User: The target is a DNA-binding MarR family transcriptional regulator.

Target sequence: MRNLDDRVGYHIGIVAHLMQNKFNQKLSEFGLTVAQSKVLFLLVQHGEQLQSELQNRLYIKASTMNGIIDSMLKKGLIEKIDSTLDRRQKQIVLTEKGELLEERLWDEVGEMDDSLMKGFLPEERQLFLAWLRKISNHLQQ

Starting minibinder: MEESLEKLDEALKKLPLKDEEAKKLARHAKQMVRKALADGYDEKLLEAILKGIKKVLKAAKDANDEEGAEKVKKLYEEFKKAVEKYKQ

A model of the two together, with the target as the first chain:
């Protein structure tokens, strides 16, 4: 009774791929790459960051991080300011434009999440979330 | 101290500043407060936040924004007391 369609992990992979595709389409509408969107979310969540701190959180090469930062500077989404803590290093912060764009993107992602569960009863959604959290906890052991 | 940082975060967001430079400096100060809340803080970061708020106050005063300057001054004095208590 060997059937790939009976594997939970196979279906999780398909759903993740489809969700990523829809997210990428939304980012294209905002003129953003996935990497740029992650920088926006991180700066809202963590406040000002060194470029090296962002690089570490994203697990990417320095040359890739440089390109992301340069592009976002040109788009006016971020700015570099002098660090009070270390004058040799500059902090990356959101501009007003960057904050507003992140807020719109966050709301759109929330709407996509709600749409994912369209047609489910509230109880079914709660149960599904509980199962996903259990699986996540198992994998983090 | 965490409660003081949370109050400051909300207050900086709601400041009725008229001057664009003061608004920009307030946004920078708020991002330091966010860092402290999310990633933790020490005396050095708390002092940096105080300096940031003082820059906002100076910018508001230079722009003759009396209402904005008065509200920033109150936030500065209130947070300064919290920092002094933390250092004890």
């Amino acid at each position: 009774m060997r059937n790939l369609d009976d594997r939970v992990g196979y279906h999780i992979g398909i759903v993740a791929h489809l969700m990523q595709n829809k997210f990428n389409q939304k980012l294209s509408e905002f003129g953003l790459t996935v990497a740029q969107s992650k920088v926006l979310f991180l700066l809202v969540q963590h406040g000002e960051q060194l470029q090296s701190e962002l690089q570490n959180r994203l697990y990417i090469k320095a040359s890739t991080m440089n390109g992301i930062i340069d592009s976002m500077l040109k788009k006016g989404l971020i700015e570099k300011i002098d660090s009070t803590l270390d004058r040799r290093q500059k902090q990356i912060v959101l501009t007003e434009k960057g904050e507003l764009l992140e807020e719109r993107l966050w709301d759109e992602v929330g709407e996509m999440d709600d749409s994912l569960m369209k047609g489910f009863l509230p109880e079914e959604r709660q149960l599904f979330l509980a199962w996903l959290r259990k699986i996540s906890n198992h994998l983090q052991q | 101290m965490e409660e003081s940082l949370e109050k400051l975060d909300e207050a900086l967001k709601k400041l009725p500043l008229k001057d664009e430079e003061a608004k920009k400096l307030a946004r920078h100060a708020k991002q330091m407060v966010r860092k402290a809340l999310a990633d933790g803080y020490d005396e050095k970061l708390l002092e940096a936040i105080l300096k940031g708020i003082k820059k906002v106050l100076k910018a508001a005063k230079d722009a003759n924004d009396e209402e904005g300057a008065e509200k920033v001054k109150k936030l500065y004095e209130e947070f300064k007391k919290a920092v002094e208590k933390y250092k004890q």

Advisor: All structures and binding effects here are computed estimates that still need experimental testing.

User: What does R27N+R34F do to the binder?

Advisor: It is predicted to weaken binding greatly, and no reliable complex emerges. On binder helix 2, R27 forms a salt bridge with target E79 and hydrogen-bonds to the target's L94 backbone, while R34 grazes target V44 through G47. Short, neutral asparagine probably cannot replace that reach and charge, though phenylalanine may share the blame. The starting design remains the incumbent.

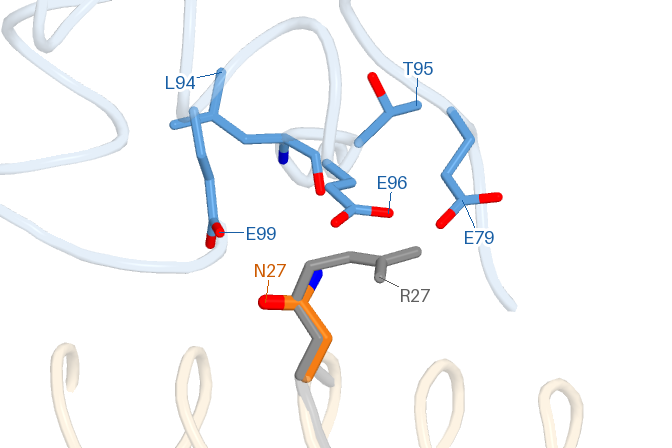
R27N, overlaid on the earlier pose, near target E79, L94, E96 and E99, with the old side chain gray, the new one orange and target residues blue. Throughout, dashed lines are the polar contacts of just the one model drawn; a bond that most other predictions lack is treated as absent in the text.

User: How about K35R+D39Y?

Advisor: This design ranks far worse, with its placement uncertain. In the incumbent's helix 2, K35 pairs with target E53, and D39 pairs with target R57 while hydrogen-bonding to target H46 and Q49. Arginine keeps the positive charge, so bulky tyrosine is the likelier problem.

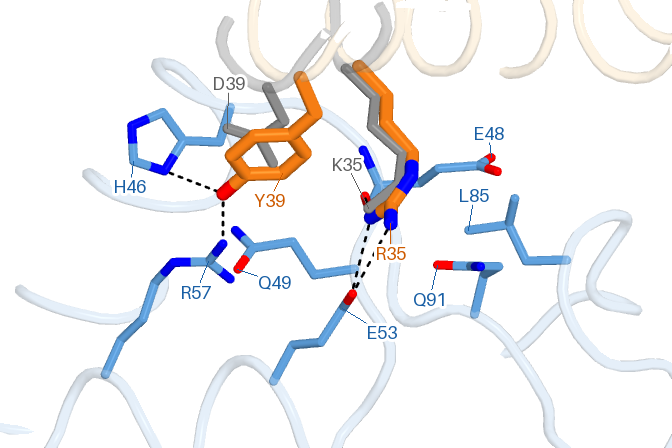
K35R+D39Y with target H46, Q49, E53 and R57.

User: And H28R+K44L?

Advisor: Predicted affinity is much lower, and the binder finds no dependable position. Binder H28 normally hydrogen-bonds to target E79 and rests against target I81, while K44, on binder helix 3, bonds to the target's L85 backbone. Arginine may fit poorly, and leucine's side chain cannot hydrogen-bond, so either could be responsible.

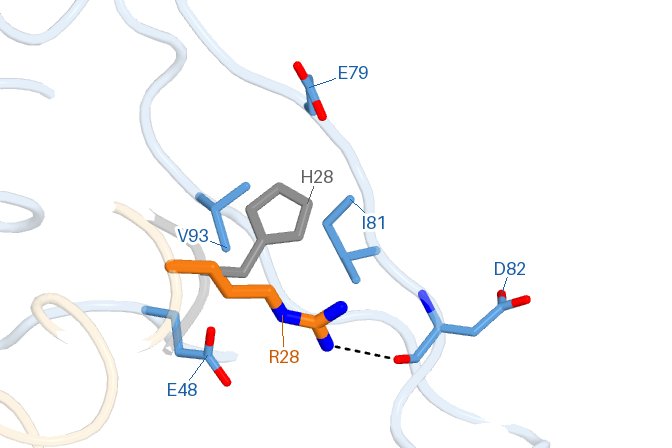
H28R beside target E79 and I81.

User: What happens with Q31A+D39T?

Advisor: The ranking is essentially unchanged, so the incumbent stays. Binder A31 keeps the backbone hydrogen bond to target E48 and contact with target V93, but loses the bond to target L94. Binder T39 only brushes target R57, and binder K35 loses its salt bridge. The contacts do not explain why these losses cost so little.

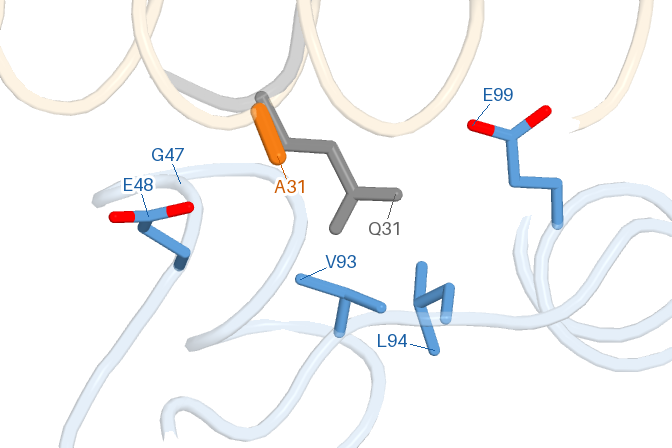
Q31A among target G47, E48, V93 and L94.

User: What about M32K+K85E?

Advisor: This pair is predicted to strengthen binding and becomes the incumbent. On binder helix 2, M32 simply lies against target E48; lysine keeps that contact and adds a salt bridge. Binder K35 also settles against that glutamate. Position 85, on binder helix 4, has no lasting target contact either way, so the new charge pair is the likely, though not isolated, cause.

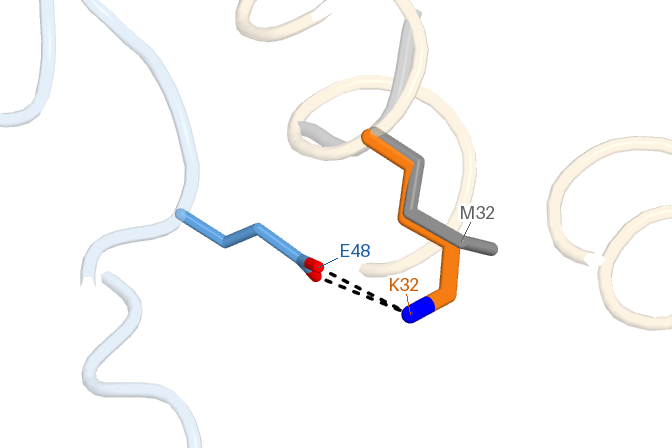
M32K next to target E48.

User: How does K35R+A38V fare on that background?

Advisor: It ranks higher and takes over as incumbent. Binder R35 keeps lysine's salt bridge to target E53, adds a hydrogen bond to the target's E48 backbone and reaches target L85, plausibly thanks to its broad guanidinium group. Binder V38 leans on target H46 as alanine does, and binder R34 gains a bond to the target's Q45 backbone. Neither mutation can claim the credit alone.

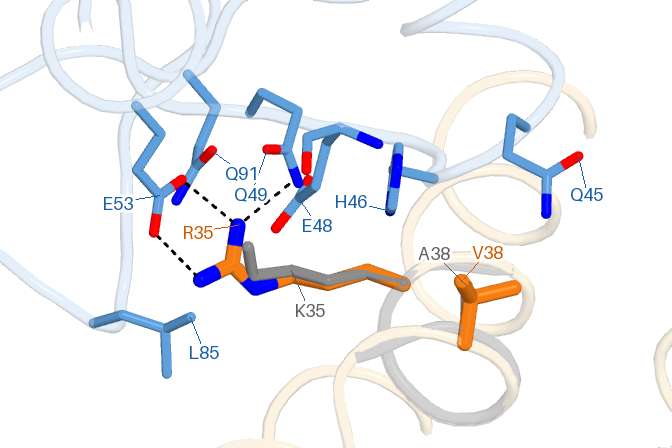
K35R+A38V with target H46, E48, E53 and L85.

User: What is the effect of R34Q+E47D?

Advisor: Predicted affinity is lower. Binder R34 hydrogen-bonds to the backbone of target V44 and Q45 and lies along target H46 and G47. Glutamine keeps only the Q45 and G47 contacts, suggesting that arginine caps this target helix end better. Binder position 47, on helix 3, stays off the interface, though binder R35 and A48 lose touch with target L85 and T84.

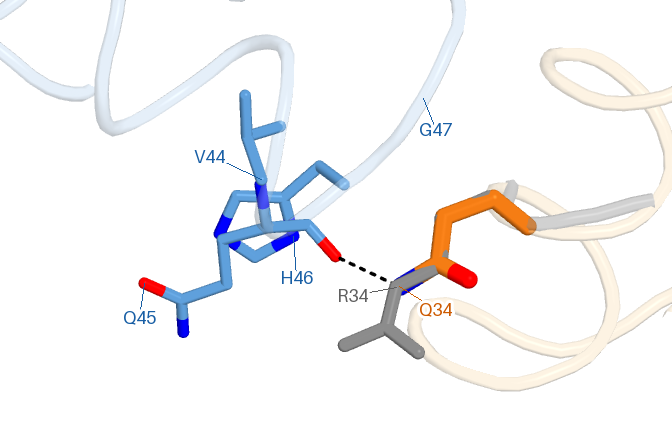
R34Q beside target V44, Q45, H46 and G47.

User: And L45Y+V56A?

Advisor: It ranks about level with the incumbent, which stays. On binder helix 3, Y45 preserves leucine's contact with target L85 and adds a hydrogen bond to target E48, while position 56 remains clear of the target. Binder D39 stops resting against target H46, perhaps offsetting the new bond.

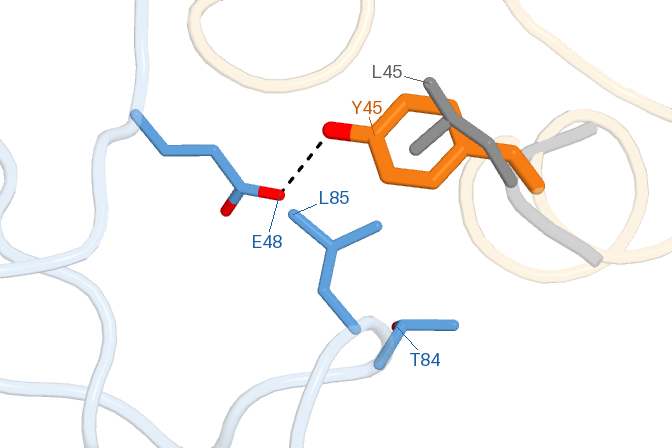
L45Y near target E48, T84 and L85.

User: What does K14N+R34Q give?

Advisor: A large drop in predicted affinity, without a trustworthy complex. Losing binder R34's hold on the target backbone may again hurt. K14, on binder helix 1, has no persistent target contact, so the contacts cannot explain why this pairing is so much more damaging.

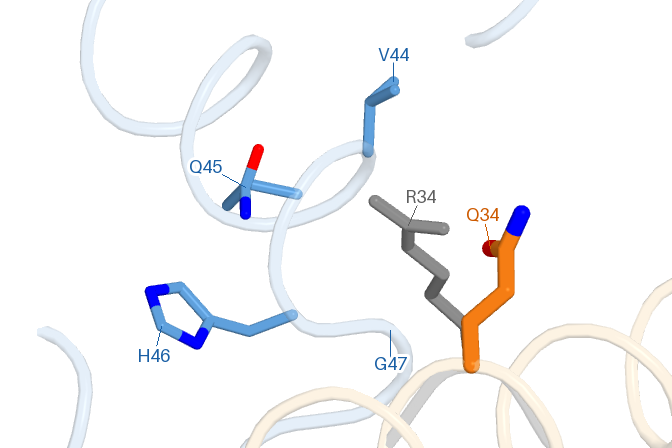
R34Q, overlaid on the earlier pose, with target V44 through G47.

User: How about D39P+K44R?

Advisor: The design ranks far lower. Binder P39 gives up aspartate's links to target H46, Q49 and R57, and proline may distort helix 2, since binder R34 and R35 lose contacts too. Binder R44 and D42 now lie against target L85, apparently without making up the difference.

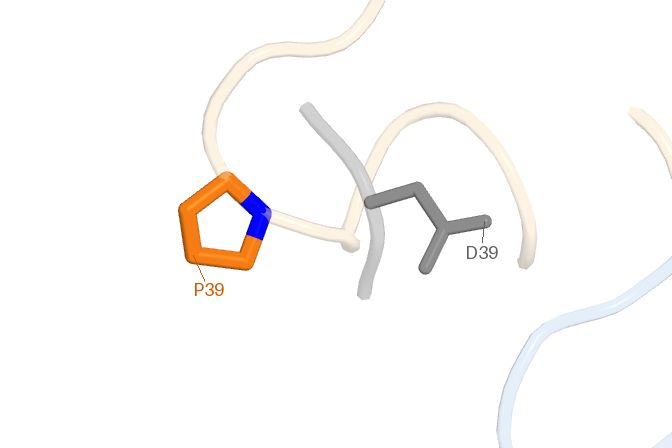
D39P, with the old binder overlaid on the new pose and no target residue close enough to draw.

User: What happens with K24F+D39S?

Advisor: Binding is predicted to weaken sharply, and the binder's placement is unreliable. Serine cannot make binder D39's salt bridge to target R57, while phenylalanine replaces binder K24, which only skims target E79. Threonine is tolerated at 39 in the earlier pairing, so lost charge may not be the whole explanation.

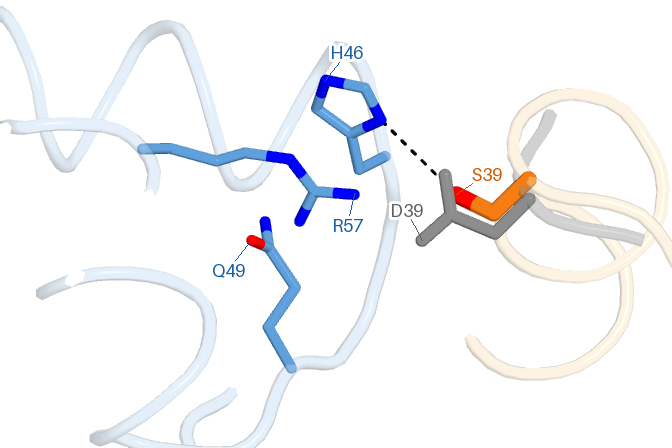
D39S with target H46, Q49 and R57.

User: And V38S+K51D?

Advisor: Predicted affinity hardly moves, and the incumbent holds. Binder S38 still sits against target H46 and adds a hydrogen bond to it, while binder R35 and D39 each shed a contact. Position 51, on binder helix 3, makes no regular target contact. Position 38 seems to accept small polar and nonpolar side chains alike.

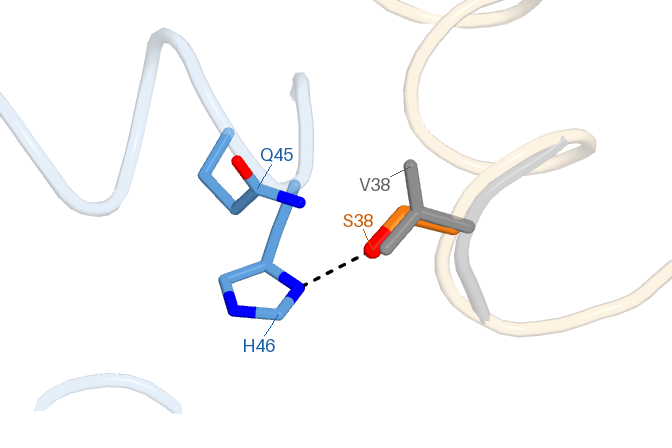
V38S beside target Q45 and H46.

User: What about R35E+A48P?

Advisor: It ranks much worse and yields no credible binding arrangement. Glutamate puts negative charge where binder R35 engages target E48 and E53, which should repel it. Proline also replaces binder A48, a contact for target T84, and could kink helix 3.

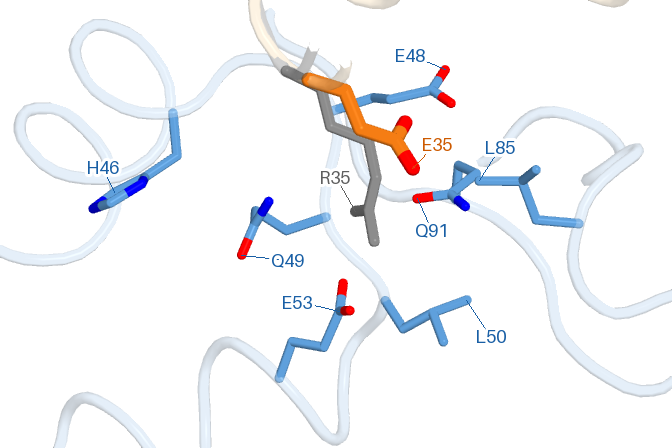
R35E, overlaid on the earlier pose, near target H46, E48, E53 and L85.

User: How does Q31R+D39K do?

Advisor: Predicted affinity falls steeply, leaving the pose in doubt. Binder Q31 nestles among target G47, V93 and L94, where arginine may be too large. Lysine at binder position 39 would face target R57 with a like charge. Their effects cannot be separated.

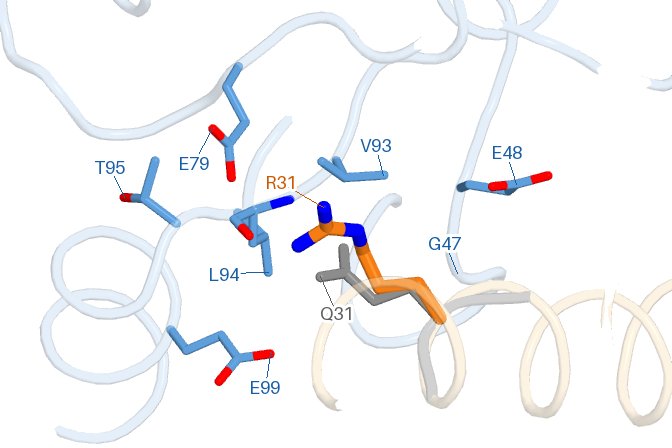
Q31R, overlaid on the earlier pose, among target G47, E48, V93 and L94.

User: And K30L+D39Q?

Advisor: This ranks far below the incumbent. Binder K30's salt bridge to target E99 disappears, and leucine makes no lasting contact in its place. Binder Q39 hydrogen-bonds to target R57 and the H46 backbone, but loses the charge pairing and the bond to target Q49. Removing charged partners at both sites plausibly loosens helix 2.

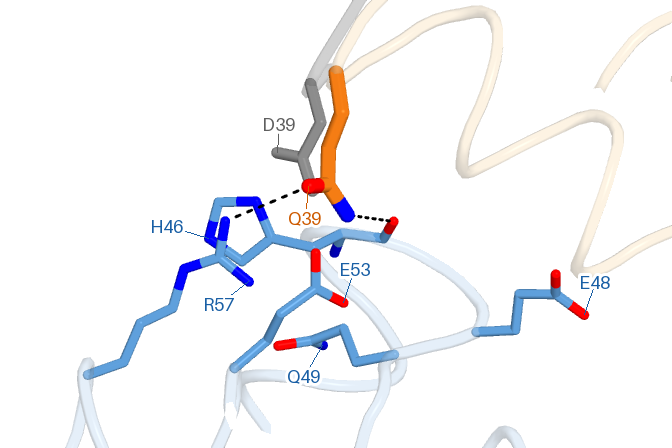
D39Q near target H46, Q49 and R57.

User: What does R35E+L45F do?

Advisor: It is predicted to weaken binding severely, with no well-defined complex. Phenylalanine replaces binder L45 beside target L85, where the similar tyrosine is tolerated. That points to the charge reversal at binder position 35, facing target E48 and E53, as the likelier cause.

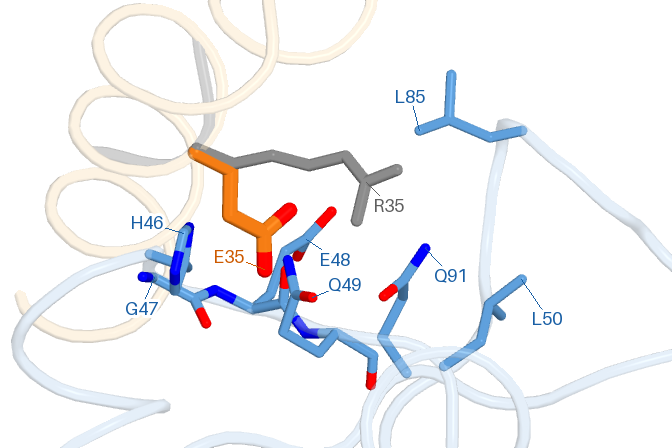
R35E, overlaid on the earlier pose, near target H46, E48 and L85.

User: Which design is best overall?

Advisor: The incumbent carrying M32K+K35R+A38V+K85E ranks far better than the start, and its interface is predicted with confidence.

Final sequence: MEESLEKLDEALKKLPLKDEEAKKLARHAKQKVRRALVDGYDEKLLEAILKGIKKVLKAAKDANDEEGAEKVKKLYEEFKKAVEEYKQ

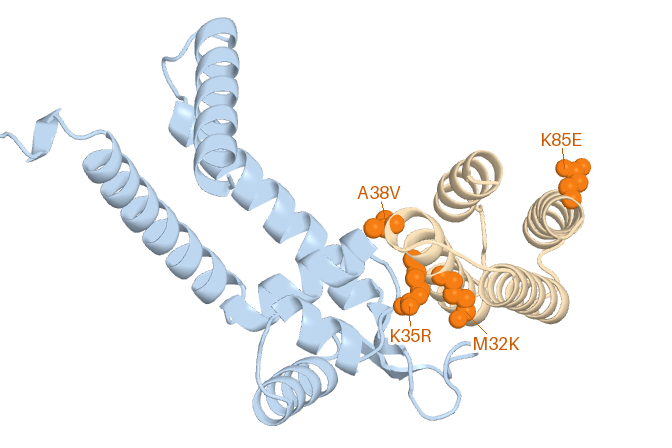
The final complex, with the target pale blue, the binder pale orange and side chains that differ from the start as orange spheres.

User: What does this target want from a binder?

Advisor: The predictions favor a helix that presents long, positive side chains to a largely acidic surface. On the binder, that means K32 for target E48, R35 for target E48 and E53, K30 for target E99, and R27 alongside target E96 and E99. Binder R34 suits the backbone at target V44 and Q45, while binder H28 meets target E79 and I81.

Binder position 39 faces the positive target R57 and does best keeping aspartate; only threonine, paired with Q31A, holds level among its replacements. Glutamine or alanine fits binder position 31, and small side chains fit 38. On binder helix 3, leucine or tyrosine at 45 covers target L85, with A48 against target T84.

Because the mutations come in pairs, individual preferences are inferences. The predictions argue against negative charge at binder position 35, positive charge or bulk at 39, arginine at 31, removing the basic side chains at 27, 30 or 34, and proline in the contacting helices.